# Mutations in a minibinder against a DinB-like domain-containing protein

Target sequence: MEAIISSLLELLDELYVGPASNYTWVIDRFPGHGFTKAIEQIDAEQASTPTVEGGSTIAAHTEHLRWSIRVALEFFDGKMPSPDWAESWRIREVNDQEWQKLQQELLSAYEDLRKAIAQRKDWTGQQFRQGTLALIPHAAYHLGAIKQLTIATS

Starting binder: SHQEELDDVLANIDKMTAKEVLDFMVRLQKEIKEEFEEVKASGDPDEEKLEELWEVGFYLFWEMINFSQDRRAAKLNQ

The predicted pose of the binder on its target:
Amino acid sequence: MEAIISSLLELLDELYVGPASNYTWVIDRFPGHGFTKAIEQIDAEQASTPTVEGGSTIAAHTEHLRWSIRVALEFFDGKMPSPDWAESWRIREVNDQEWQKLQQELLSAYEDLRKAIAQRKDWTGQQFRQGTLALIPHAAYHLGAIKQLTIATS
Amino acid sequence: SHQEELDDVLANIDKMTAKEVLDFMVRLQKEIKEEFEEVKASGDPDEEKLEELWEVGFYLFWEMINFSQDRRAAKLNQ
Repeated sequence: MEAIISSLLELLDELYVGPASNYTWVIDRFPGHGFTKAIEQIDAEQASTPTVEGGSTIAAHTEHLRWSIRVALEFFDGKMPSPDWAESWRIREVNDQEWQKLQQELLSAYEDLRKAIAQRKDWTGQQFRQGTLALIPHAAYHLGAIKQLTIATS
Repeated sequence: SHQEELDDVLANIDKMTAKEVLDFMVRLQKEIKEEFEEVKASGDPDEEKLEELWEVGFYLFWEMINFSQDRRAAKLNQ
């Protein structure tokens, strides 16, 4: 179990902040950016630009990830949240200050998530185990989305 | 049980609209939270029941968050 959790954390590190080792398993090695560094390259105007009417924005995906992590953290804390899931997509546009704050909040949420996963000892629950593993493809899904949105709005 | 209700809906999910699925998931989430808090607040809480409710709640979180990720879910609010 500890070896599997270590592998989970390595993949999440790569997806959120970049590779912790010489290996890249998911992201393009050049430039080797995880989500937080990829959005650091983007200003608030670009982050607020959809490619189609009604389409998502980079800011929306960033908020969705931040929000999702914070709800997952309540489960790690033994709570039973009852969130309004539509709230995770309410942000579509940000000004400079909101964008800087949102970027900082995503990184902070990931750091808290990483710590919660690393500290947890009881992995016997199937749904909790499966749902924690789902954090990997969920991060990759949104990273792929914002990389395409970056190209399309550049 | 909440797990049995969820399993029954999932087995028949192809017969439901996206809105019907969403409405069910929202209602089930509220019911699970209410029961979790009620059991937790009892003088001698049933830990096995709390874990069961918590496990279903975590799955529902994923079901609802994944439902919200595409344009189909966004269009339900229009």

All structures and outcomes were computed rather than measured, with each mutation's effect inferred from how a predictive model rated the interface.

## The outer contacts and the long binder helix

Trial 1 changed binder F to R at position 36, and predicted binding was reduced relative to the starting design, which served as the reference. F36, in binder helix 2, had rested against target M80. Arginine kept that contact and added a hydrogen bond to the backbone of target G78, but binder K33 lost its bond to the M80 backbone. A nonpolar ring probably suited the methionine better than a charged chain.

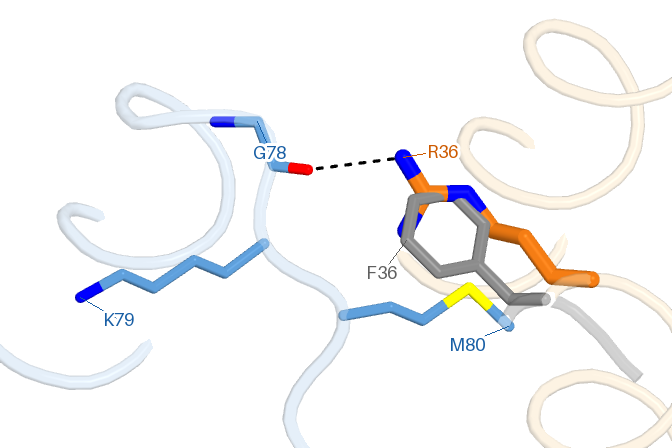
F to R at position 36 beside target G78, K79 and M80, with the old side chain gray, the new one orange and target residues blue. Only one of the repeated predictions is pictured each time, with dashes for its possible hydrogen bonds; the text goes by what most predictions agree on, which may be fewer bonds.

Trial 2 combined Q to D at position 69 with R to P at position 71, leaving predicted binding essentially unchanged. In binder helix 3, Q69 had hydrogen-bonded to target H138 and H142, and R71 to the backbone of target E53. Aspartate only grazed the target and proline made no lasting contact, suggesting that these bonds contributed little.

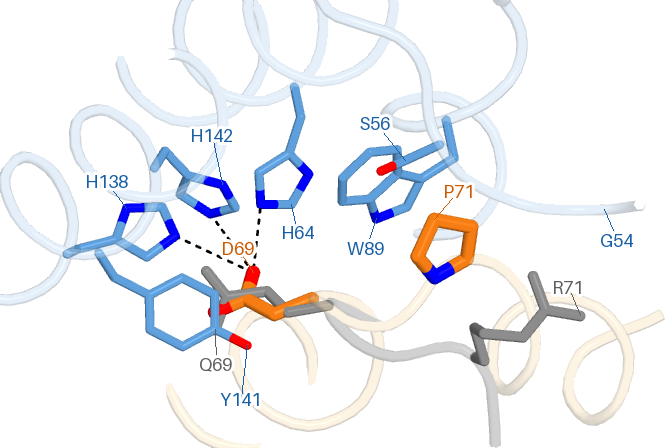
Q to D at position 69 and R to P at position 71, with target W89, H138, Y141 and H142.

In trial 3, F to Y at position 61 ranked about level with the reference. Either ring lay against target V71, A72 and F75, and tyrosine added a hydrogen bond to the backbone of target S68. That bond may only have repaid the cost of removing water from the hydroxyl.

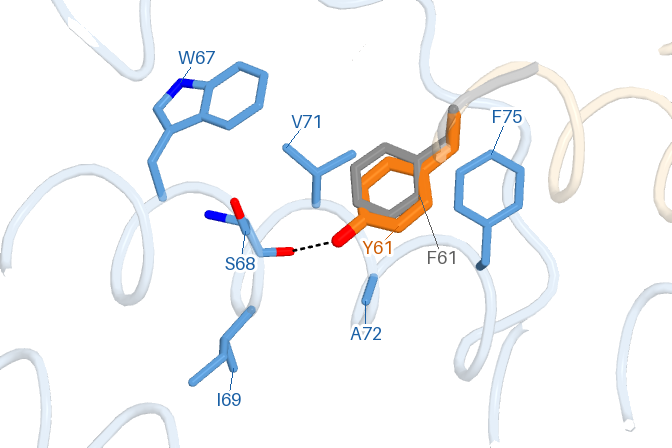
F to Y at position 61, with target S68, V71, A72 and F75.

Trial 4 made the mutation Q to D at position 69 alone, with no appreciable effect on predicted binding. The bonds to target H138 and H142 gave way to a bond with target Y141 and contact with W89, so this polar site seemed to accept different partners.

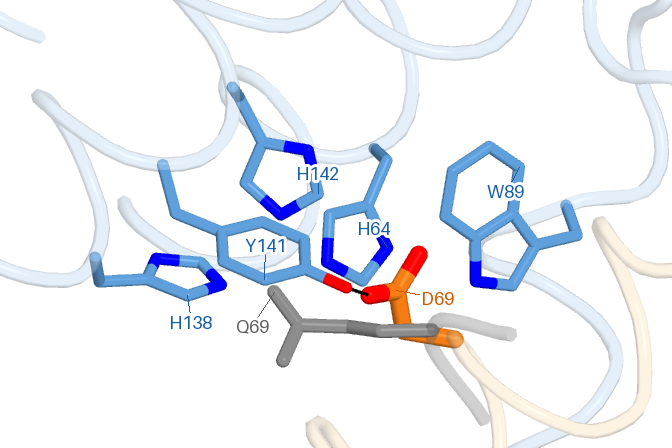
Q to D at position 69, with target W89, H138, Y141 and H142.

F to Y at position 67, in trial 5, was neither favored nor disfavored by the calculation. Both side chains leaned on target W85 from helix 3, and the added hydroxyl found no target partner.

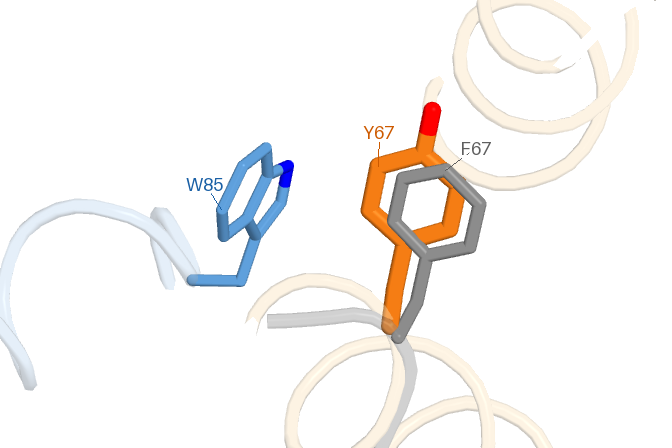
F to Y at position 67, beside target W85.

Trial 6 changed L to V at position 53, and the ranking held steady. Both residues only brushed target M80, so shortening this helix 3 side chain removed little from the interface.

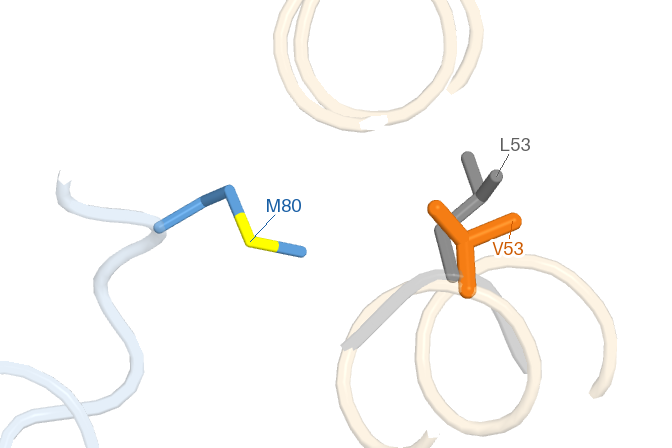
L to V at position 53, beside target M80.

Trial 7 paired F to Y at position 61 with Q to D at position 69, and predicted binding stayed about the same. Tyrosine again bonded to the backbone of target S68, while aspartate now bonded to target H142. Two individually neutral mutations thus remained neutral together, and neither was retained.

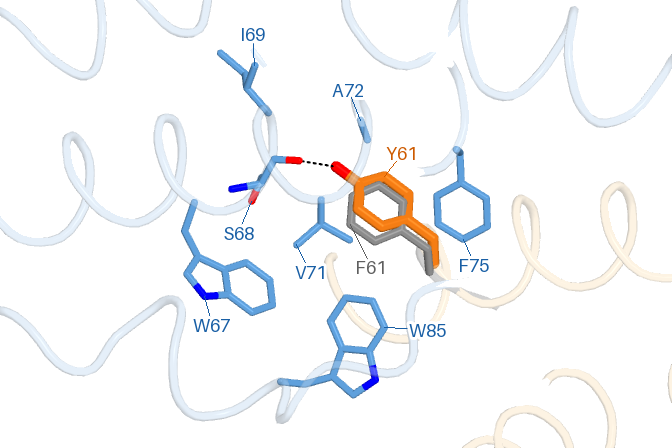
F to Y at position 61, with target W67, S68, V71, A72 and F75.

## The hydrophobic center and its margins

Trial 8, G to V at position 57, was predicted to diminish binding sharply. The helix 3 glycine had scarcely met target F75 and M80. Valine pressed against both, but binder I32 lost contact with target M80, K33 with target S82, and E55 lost its bond to the target Q126 backbone. The added bulk probably wedged apart closely fitted surfaces.

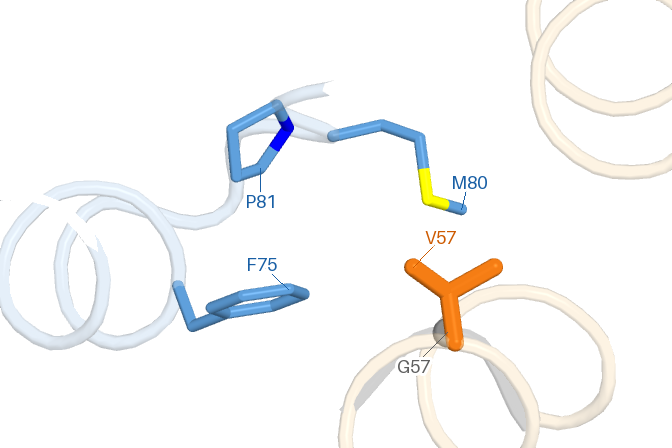
G to V at position 57, with target F75, M80 and P81.

With W to N at position 62, trial 9 ranked lower than the reference. Tryptophan had covered target G131, A134, L135 and H138 while hydrogen-bonding to the G131 backbone. Asparagine hardly reached G131 and A134, and was apparently too short to supply either the bond or the broad nonpolar surface.

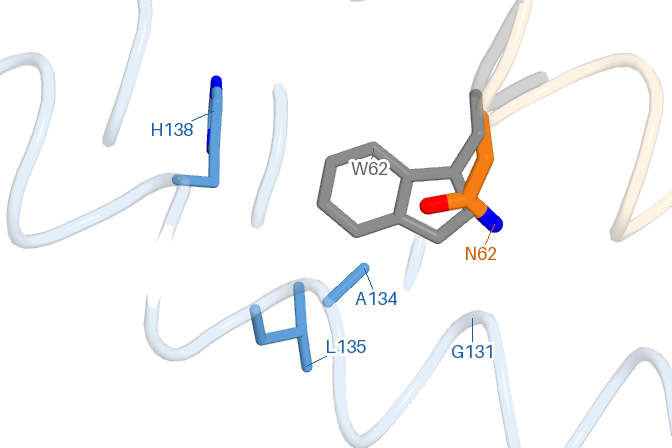
W to N at position 62, with target G131, A134, L135 and H138.

Trial 10 introduced G to I at position 57 and Y to T at position 59, a pair strongly disfavored by the calculation. Isoleucine contacted target F75 and M80, and threonine bonded to target Q127, but binder K33 and E55 lost their respective bonds to the backbones of target M80 and F128. Crowding at position 57 would agree with trial 8, although the two mutations were not separated.

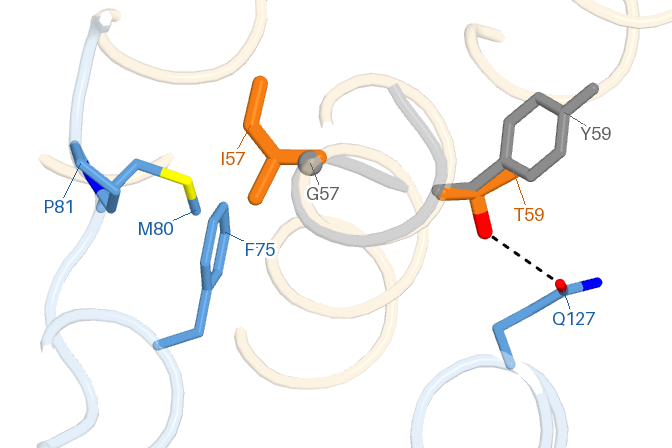
G to I at position 57 and Y to T at position 59, with target F75, M80, P81 and Q127.

In trial 11, R to E at position 71 left predicted binding much as it was. The charge reversal removed the bond to the target E53 backbone, which appeared dispensable, as in trial 2.

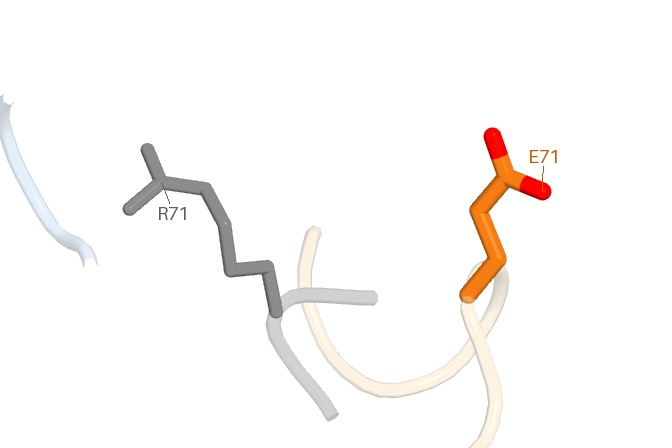
R to E at position 71, with the old binder overlaid on the new pose and no target residue near enough to draw.

Trial 12 joined W to D at position 62 with I to Y at position 65, and predicted binding was greatly reduced. Aspartate kept only a faint contact with target G131. Tyrosine traded isoleucine's contacts with target W67 and S68 for W85 and a hydrogen bond to H138. Losing the tryptophan probably mattered, as in trial 9, but the new charge or the larger residue at position 65 may have added to the cost.

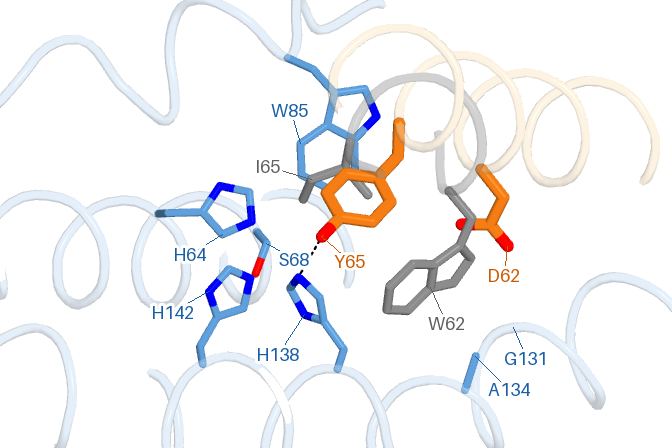
W to D at position 62 and I to Y at position 65, with target H64, W85, G131 and H138.

## The surfaces around target W85 and F75

Trial 13 changed M to G at position 64, and predicted binding was improved, making this design the reference. Methionine had lain against target W85, which glycine only skimmed. In helix 2, binder M25 and V26 now reached W85, and V26 also met target D84, although some contacts were lost, including that of binder L22 with W85. Glycine usually destabilizes helices, but here it may have made room for the target's tryptophan to settle against helix 2.

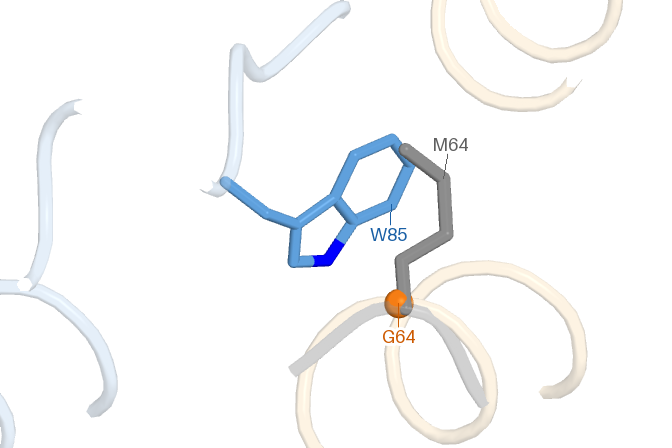
M to G at position 64, beside target W85.

E to D at position 37, in trial 14, ranked alongside the new reference. Neither acidic side chain engaged the target consistently from this helix 2 position.

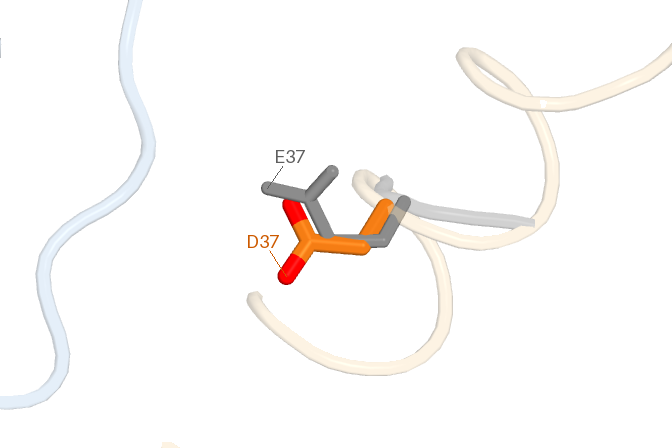
E to D at position 37, with no target residue near enough to draw.

Trial 15 combined W to F at position 54 with F to Y at position 61 and was predicted to boost binding. Both mutations joined G64 in the reference. Phenylalanine gave up tryptophan's bonds to the backbones of target F75 and K79, kept contact with F75, M80 and F128, and added G78. Tyrosine bonded to the target S68 backbone. Its earlier neutrality hinted at a better fit at position 54, but those trials preceded G64, so neither mutation could be credited alone.

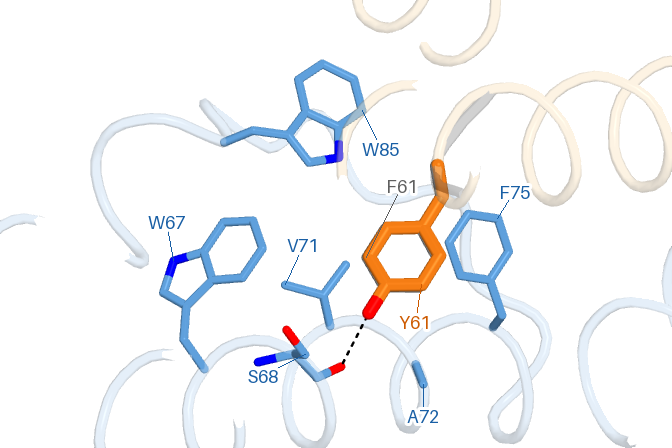
F to Y at position 61, with target S68, V71, F75 and W85.

Trial 16, F to V at position 54 with L to E at position 60, ranked far lower. Valine still touched target M80 and F128 but no longer F75 or G78, while glutamate, like leucine, only grazed target W85. An underfilled hydrophobic site was a plausible cause, though the added charge could have contributed.

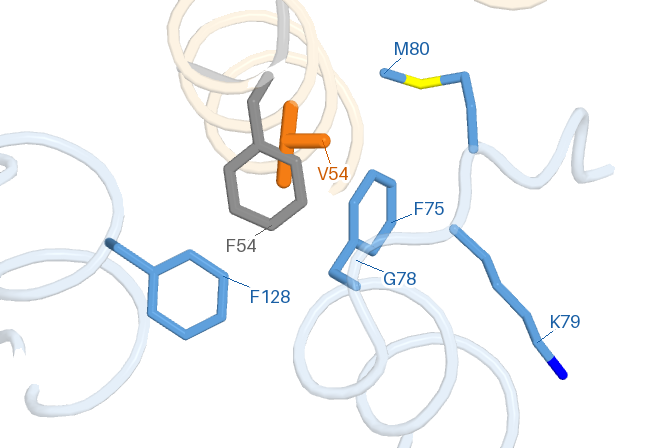
F to V at position 54, with target F75, G78, M80 and F128.

In trial 17, L to N at position 60 made no clear difference to predicted binding. Contact with target W85 remained marginal. This tolerance of a polar residue pointed toward position 54 as the cause in trial 16, without excluding a penalty for glutamate.

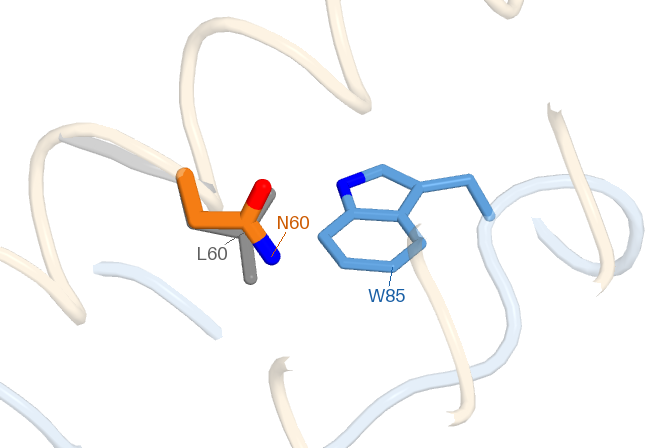
L to N at position 60, beside target W85.

Trial 18 brought together F to W at position 36 and G to M at position 64, which the calculation disfavored. Tryptophan kept contact with target M80 and added K79. With methionine restored, binder M25 and V26 lost the contacts gained in trial 13, suggesting that the space for target W85 had been refilled. The effect of binder W36 was not isolated.

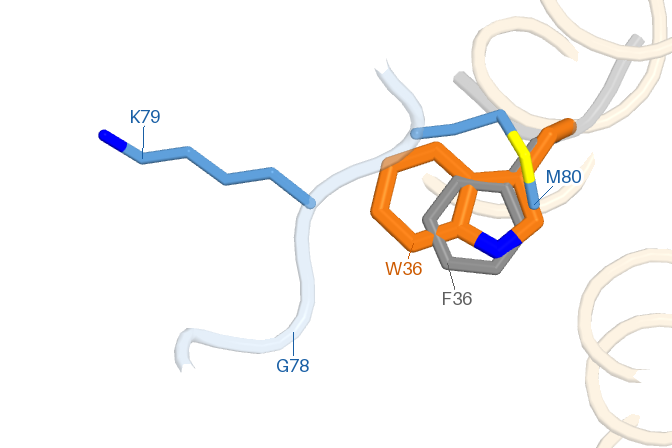
F to W at position 36, with target G78, K79 and M80.

Trial 19 changed Y to N at position 59, and predicted binding was effectively unchanged. Asparagine maintained the contact with target Q127, which apparently did not require a ring.

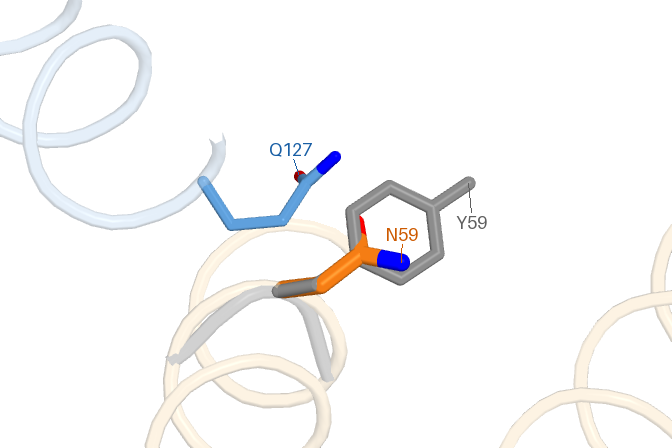
Y to N at position 59, beside target Q127.

## The whole interface

The best design came from trial 15 and ranked far higher than the start, with a confidently predicted interface. It carried W to F at position 54, F to Y at position 61 and M to G at position 64.

Final binder: SHQEELDDVLANIDKMTAKEVLDFMVRLQKEIKEEFEEVKASGDPDEEKLEELFEVGFYLYWEGINFSQDRRAAKLNQ

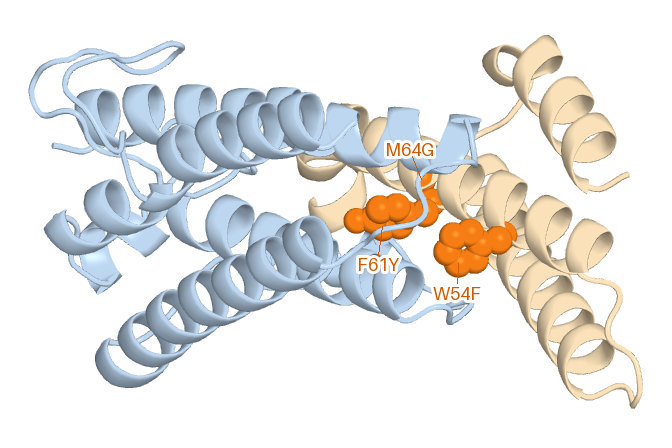
The final complex, with the target pale blue, the binder pale orange and side chains that differ from the start as orange spheres.

Overall, the predictions favored an aromatic face on binder helix 3: F54 and F58 against target F75 and F128, tyrosine or phenylalanine at position 61 against target V71 and F75, and W62 across target G131, A134, L135 and H138. From helix 2, binder I32 and F36 gave target M80 nonpolar partners. Binder K33 and E55 hydrogen-bonded to the target backbone, although neither was mutated. Binder positions 37, 53, 59, 67, 69 and 71 tolerated substitution, and position 60 accepted asparagine.

The predictions also favored leaving room, with glycine at position 57 opposite target F75 and M80, and at position 64 opposite target W85. They disfavored designs that filled those spaces, placed arginine at position 36, or replaced the ring at position 54 or 62 with a small side chain.